Side-chain recognition between a minibinder and an Acinetobacter DUF2528 protein

The target was a DUF2528 domain-containing protein from Acinetobacter, taken as this sequence: MEEYEQTHGVNFGIPEYLLCEPRTYKVNLNSWHESTCDLEFTVVIKCTDAELHEHNNFWSGHQHRLDDNKGDVVAVILKMIGRKVFWYCYENGFSRFTGAALANEIFQQEGWLSDCFEITKLHFENLVDDDEFEFEPVVVES

The starting design was a 71-residue minibinder: SRPVSPEQAAKILALLIKFIDISEAKGRNVSDARRVADMAERAKRRGQLAEFLIHFSRARDILLFGDPHPR

The site combined a helical surface around target Trp87, Tyr90 and Glu91 with a stretch running from target Phe58 to Gly61. Binder helices 1 and 3 covered the former, while the end of helix 3 and the C-terminal loop followed the latter. All structures and outcomes described here were computed predictions, untested by experiment.

The first candidate combined the binder mutations p.Arg60Glu and p.Asp67His, and computed binding went down sharply. In helix 3, Arg60 had rested on target Trp87 and formed a salt bridge with Glu91, while Asp67 in the terminal loop had hydrogen-bonded to target Ser60. The variant could not be placed reliably, plausibly because an attraction to Glu91 had become a repulsion.

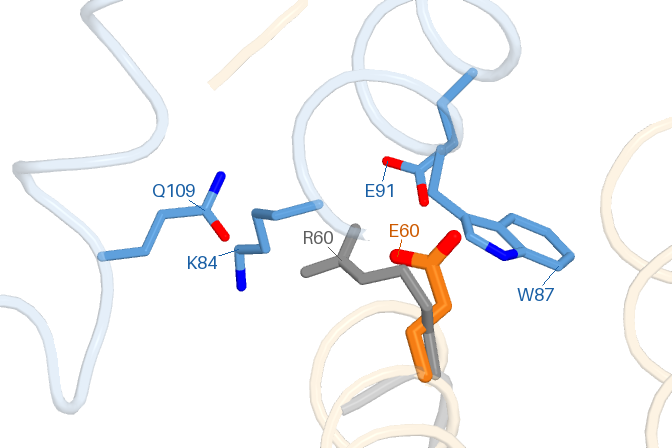
Binder p.Arg60Glu is overlaid on the earlier pose near target Lys84, Trp87 and Glu91, with the old side chain gray, the new one orange and target residues blue. Only one of the repeated predictions is pictured each time, with dashes for its possible hydrogen bonds; some don't hold up in repeat predictions, and the text doesn't count them.

Pairing p.Ile12His with p.Pro68Trp was predicted to weaken binding greatly. Ile12 in helix 1 had only grazed target Trp87, Tyr90 and Glu91, whereas Pro68 in the loop had nestled against target Phe58 and Trp59. No dependable pose remained, and either the added polarity or the added bulk could have been responsible.

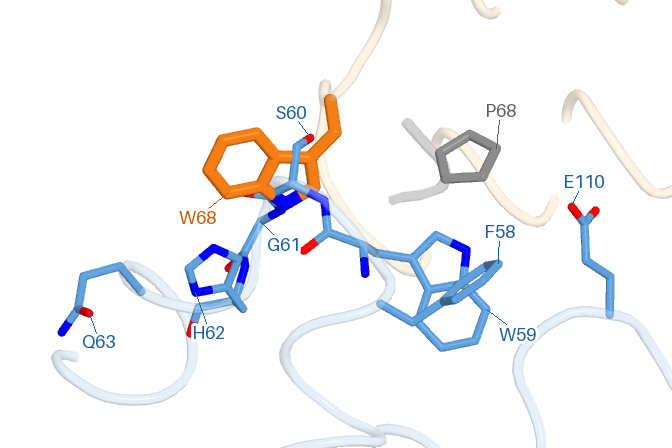
Binder p.Pro68Trp is overlaid on the earlier pose beside target Phe58 and Trp59.

Made alone, p.Asp67His was expected to enhance affinity, and this candidate became the running best. Histidine kept the hydrogen bonds that aspartate had made through its backbone to target Ser60, so the contacts did not explain the gain. The result did implicate Glu60 in the first candidate's loss.

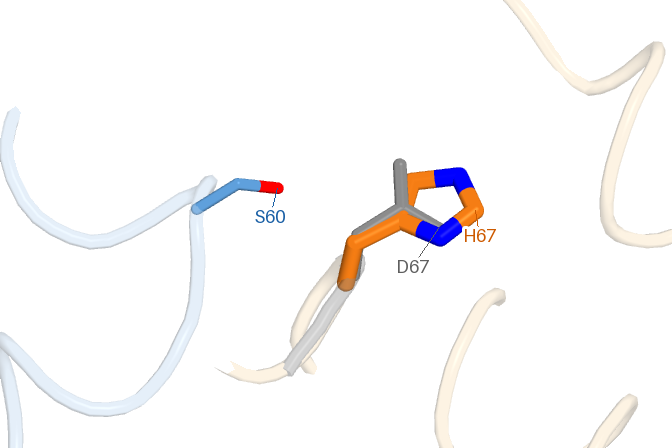
Binder p.Asp67His is shown beside target Ser60.

With p.Arg60Asp and p.Phe65Leu, computed binding fell steeply. Phe65, at the end of helix 3, had sat among target Trp59, Met80, Lys84 and Trp112, its backbone bonded to target Gly61 and Arg65. Both its ring and the Arg60 salt bridge were removed, and the binder's position became uncertain.

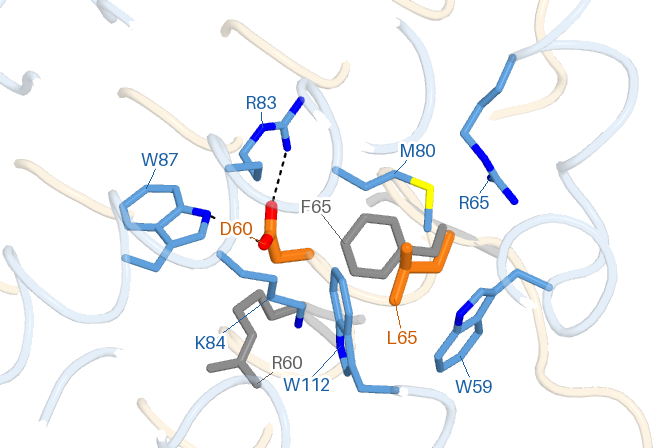
Binder p.Phe65Leu and p.Arg60Asp are shown with target Trp59, Met80, Lys84 and Trp87.

A candidate carrying p.Leu15Ser, p.Arg28Tyr, p.Leu64Val and p.Phe65Tyr was expected to reduce affinity severely. Leu15 in helix 1 had covered target Phe86, Trp87 and Tyr90, and Leu64 in helix 3 had met target Arg83 and Trp87. Arg28, in a binder loop, had no lasting partner. Smaller side chains, or a hydroxyl on the Phe65 ring, may have spoiled the hydrophobic fit, but no reliable complex showed which.

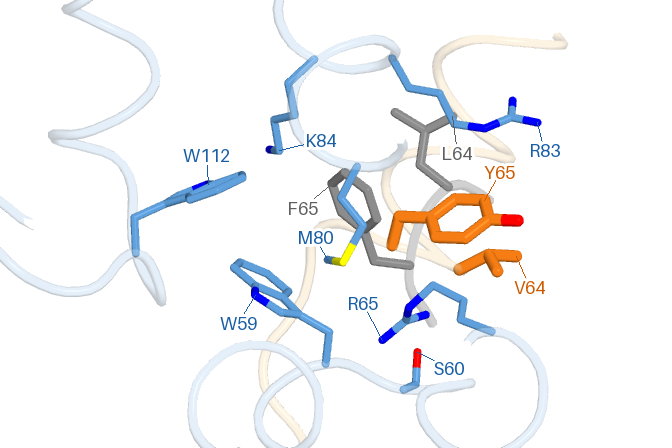
Binder p.Phe65Tyr and p.Leu64Val are shown with target Trp59, Met80, Arg83 and Lys84.

Together, p.Phe19Tyr and p.Phe56Tyr left computed binding about level and were not retained. Tyr19 in helix 1 still lay against target Trp87. Tyr56 in helix 3 lost that tryptophan but added a hydrogen bond to its other partner, target Glu91, and binder Lys11 gained contact with target Tyr90. These changes may have cancelled out.

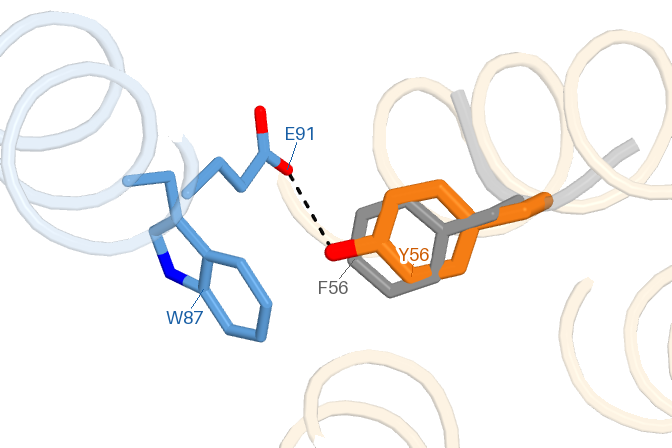
Binder p.Phe56Tyr is shown beside target Trp87 and Glu91.

The loop mutations p.Gly66Phe and p.Pro68Phe were predicted to weaken binding drastically. Gly66 had skimmed target Trp59, Ser60 and Gly61, and Pro68 had fitted against target Phe58 and Trp59. Glycine and proline have unusual backbone preferences, so a distorted loop might explain why no convincing pose emerged.

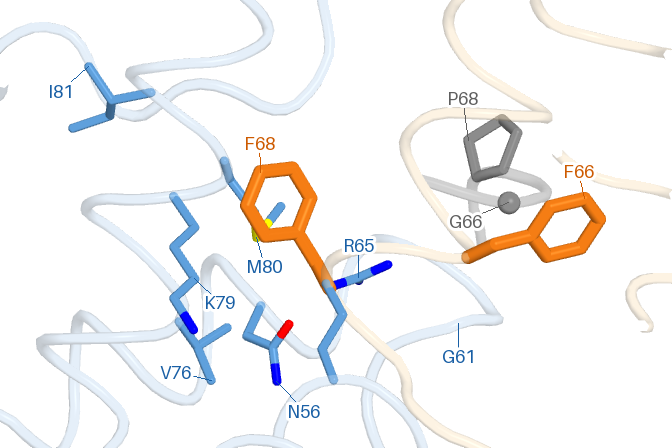
Binder p.Pro68Phe and p.Gly66Phe are overlaid on the earlier pose near target Gly61, Arg65 and Met80.

The single mutation p.Gln8Arg made little difference to predicted affinity, and the running best stood. In that design, Gln8 of helix 1 had only brushed target Tyr90 and Glu91. Arginine also reached target Asn92 and Gly93, but all its contacts were light.

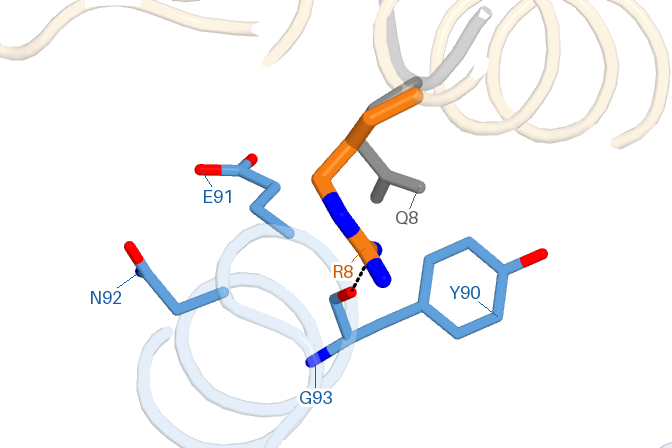
Binder p.Gln8Arg is shown with target Tyr90, Glu91, Asn92 and Gly93.

After p.Arg60Trp and p.Phe65Ile, computed binding dropped far below that of the running best, with no well-defined complex. Tryptophan could not supply the charge that had paired with target Glu91, and isoleucine lacked the flat ring that had met target Trp59 and Met80. Either loss might have sufficed.

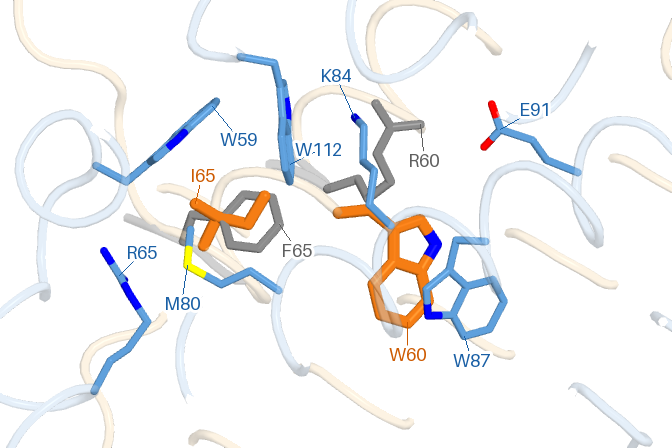
Binder p.Phe65Ile and p.Arg60Trp are shown with target Trp59, Met80, Trp87 and Glu91.

Combining p.Leu16Glu, p.Phe19Met, p.Arg60Glu and p.Phe65Arg was expected to reduce affinity greatly. Leu16 and Phe19 of helix 1 had both leaned on target Trp87. The candidate put charges at the hydrophobic binder positions 16 and 65 and reversed the one facing target Glu91. Its placement was unreliable, and the individual effects could not be separated.

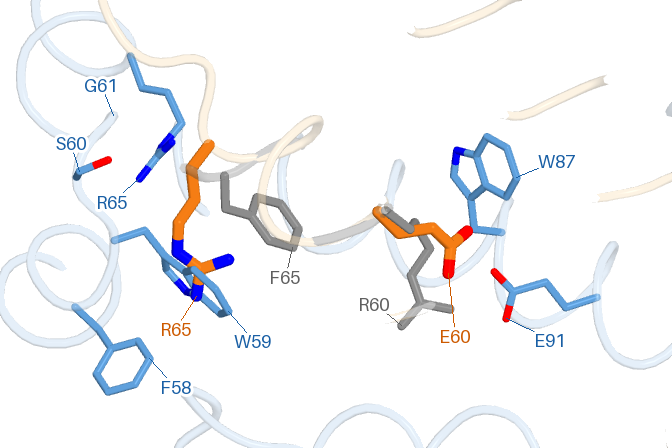
Binder p.Phe65Arg and p.Arg60Glu are overlaid on the earlier pose near target Trp59, Arg65, Trp87 and Glu91.

In helix 2, p.Ser31Asp left predicted affinity essentially unchanged and was not carried forward. Neither serine nor aspartate engaged the target consistently.

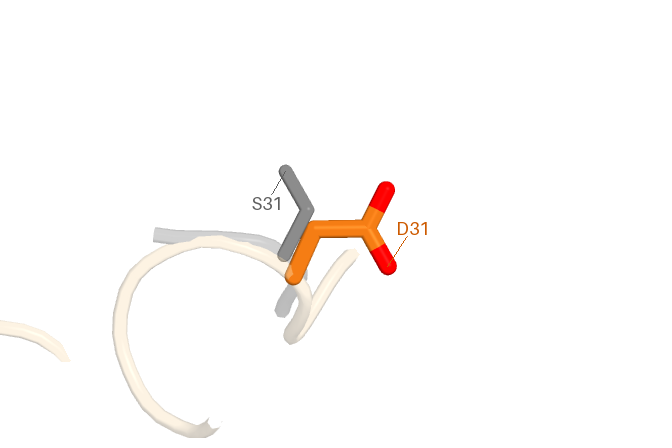
Binder p.Ser31Asp is shown with no target residue near enough to draw.

On its own, p.Arg60Gln was predicted to weaken binding severely. Arginine had lain against target Trp87 and paired with Glu91, despite the nearby positive charge of target Lys84. Glutamine is polar but shorter and neutral, and its failure to give a settled pose suggested that charge and reach mattered here.

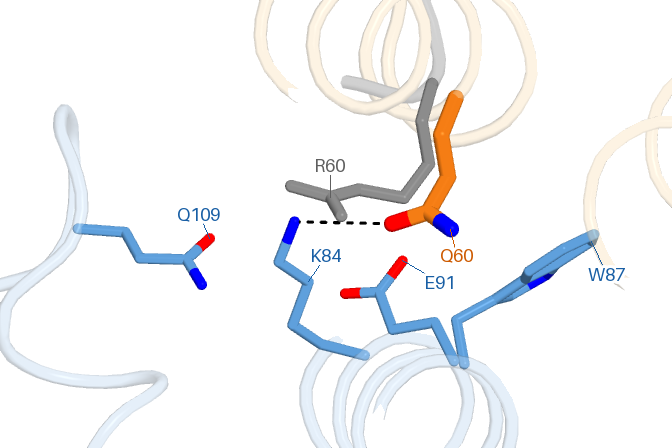
Binder p.Arg60Gln is shown with target Lys84, Trp87, Glu91 and Gln109.

With p.Gln8Arg, p.Asp21Asn, p.Ile22Arg and p.His69Lys, computed binding went up, and all four entered the running best. Arg8 now hydrogen-bonded to the backbone of target Tyr90, while positions 21 and 22 of helix 1 remained without stable partners. In the loop, Lys69 preserved histidine's packing and backbone pairing with target Phe58 but lost a hydrogen bond to target Asn57. No single mutation could be credited, and Arg8 alone had been neutral.

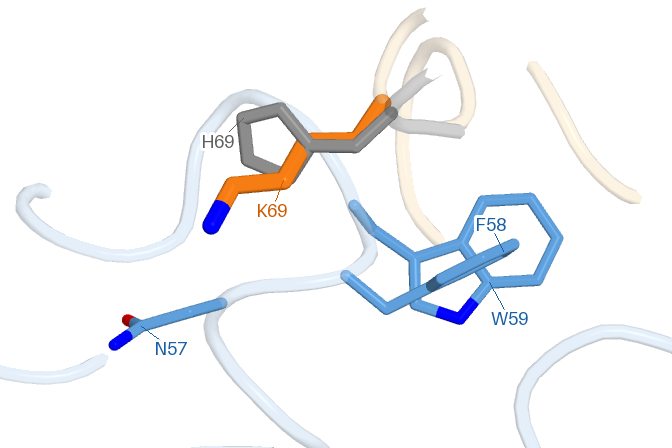
Binder p.His69Lys is shown beside target Asn57, Phe58 and Trp59.

The helix 2 pair p.Val36Phe and p.Ala43Phe was expected to enhance affinity and was carried forward. Neither position held on to the target before or after, so the contacts offered no explanation. An effect on the binder's own packing was possible.

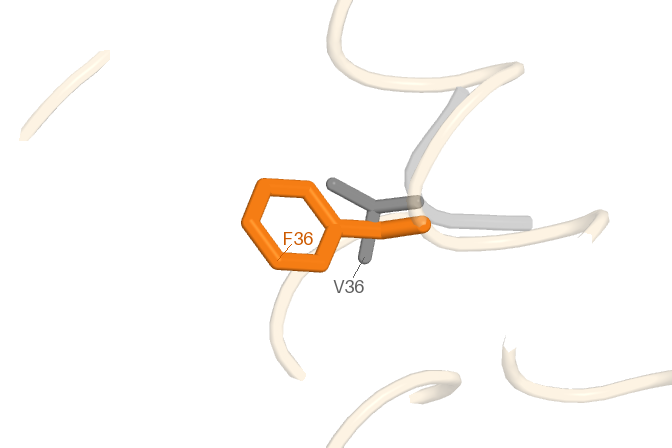
Binder p.Val36Phe is shown with no target residue within drawing range.

Taken singly, p.Phe19Met was predicted to strengthen binding, giving a new running best. Phenylalanine, like the earlier tyrosine, had contacted target Trp87, whereas methionine settled against Trp32 in a target loop. Its flexible chain may have reached a surface that the rigid rings could not.

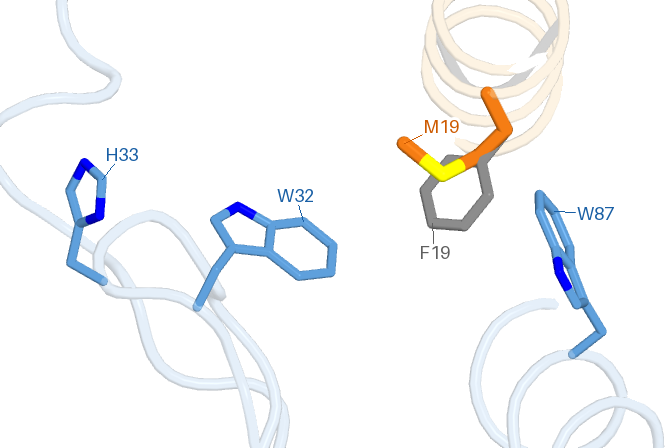
Binder p.Phe19Met is shown with target Trp32, His33 and Trp87.

The set p.Arg2Tyr, p.Ile12Leu, p.Phe56Ile and p.Arg60Leu sent computed binding far down. Arg2, in the N-terminal loop, had touched target Asn92 and formed a salt bridge with Glu105. Binder Ile12 had met target Tyr90 and Glu91, and binder Phe56 had met Trp87 and Glu91. No trustworthy pose survived, which the loss of Arg60 alone might explain.

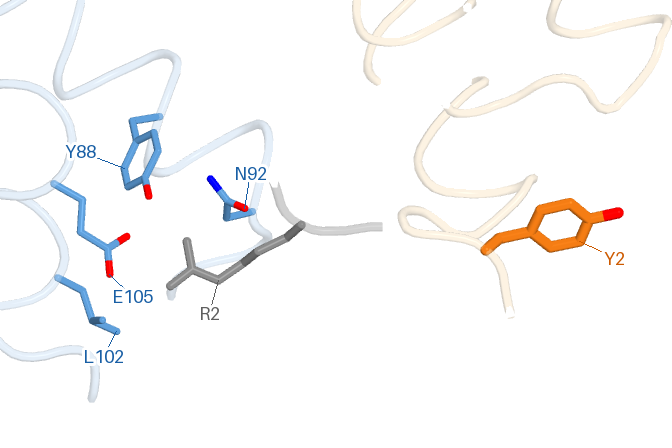
Binder p.Arg2Tyr is overlaid on the earlier pose near target Tyr88, Asn92, Leu102 and Glu105.

For p.Arg22Tyr with p.Phe65Glu, the prediction was much weaker binding. Arg22 had only skirted target Trp32 and Glu34, but Phe65 had lodged against target Trp59, Met80 and Lys84. Exchanging that ring for a carboxylate was the likelier reason that the complex became ill-defined.

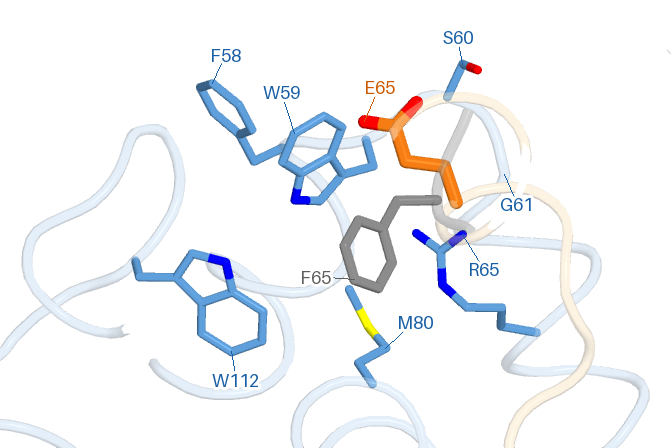
Binder p.Phe65Glu is overlaid on the earlier pose near target Trp59, Arg65, Met80 and Trp112.

By itself, p.Phe65Ile was expected to reduce affinity sharply. Without the ring against target Trp59, Met80 and Lys84, the binder had no clear placement. Hydrophobicity alone appeared insufficient, perhaps because a short, branched side chain could not fill the same space.

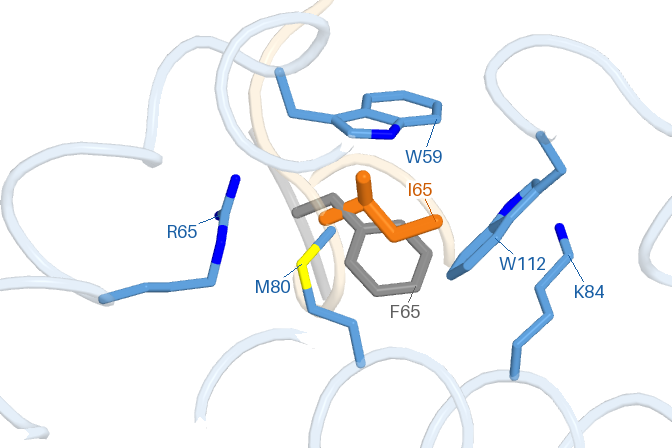
Binder p.Phe65Ile is overlaid on the earlier pose near target Trp59, Met80 and Lys84.

In helix 1, p.Leu15Val and p.Arg22Ile lowered computed binding by a wide margin. Valine kept leucine's contacts with target Trp87 and Tyr90 but no longer reached Phe86, and Ile22 lost arginine's faint contact with target Trp32 and Glu34. Shortening Leu15 seemed the more probable cause, although it was not isolated.

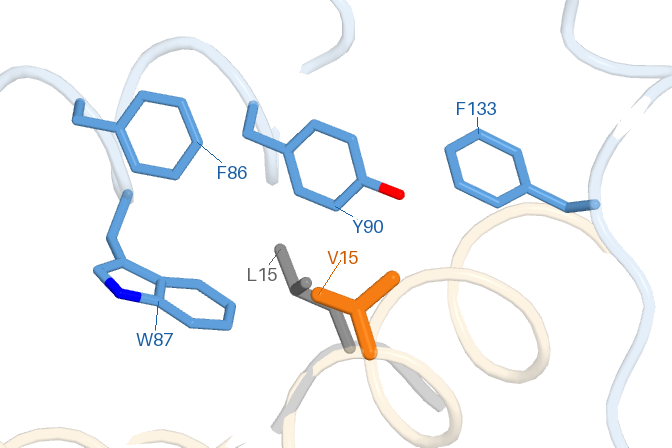
Binder p.Leu15Val is shown with target Phe86, Trp87, Tyr90 and Phe133.

The best design overall carried p.Gln8Arg, p.Phe19Met, p.Asp21Asn, p.Ile22Arg, p.Val36Phe, p.Ala43Phe, p.Asp67His and p.His69Lys. Its interface was modelled with confidence, and its predicted binding was far stronger than that of the starting design.

Its sequence was: SRPVSPERAAKILALLIKMINRSEAKGRNVSDARRFADMAERFKRRGQLAEFLIHFSRARDILLFGHPKPR

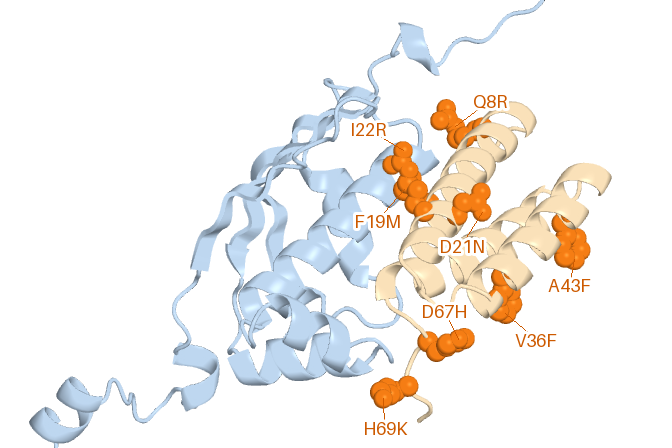
The whole final complex is shown with the target pale blue, the binder pale orange and side chains that differ from the start as orange spheres.

The predictions most clearly favored arginine at binder position 60, lying on target Trp87 and paired with Glu91, and phenylalanine at binder position 65, against target Trp59, Met80 and Lys84. Every candidate that replaced either fared far worse. Around them, binder Ile12, Leu15, Leu16, Phe56 and Leu64 formed a hydrophobic face over the region of target Trp87 and Tyr90, although these were only varied in combination. Methionine, reaching target Trp32, was preferred at binder position 19.

The favored design also kept salt bridges from binder Arg2 to target Glu105 and from binder Asp61 to target Lys84. Its terminal loop paired backbone to backbone with target Phe58 and Ser60, with histidine preferred over aspartate at binder position 67. The predictions argued against neutralizing or reversing the charge of Arg60 and against aliphatic or charged substitutes for Phe65. Less conclusively, they discouraged shortening Leu15 or putting large rings in place of binder Gly66 and Pro68.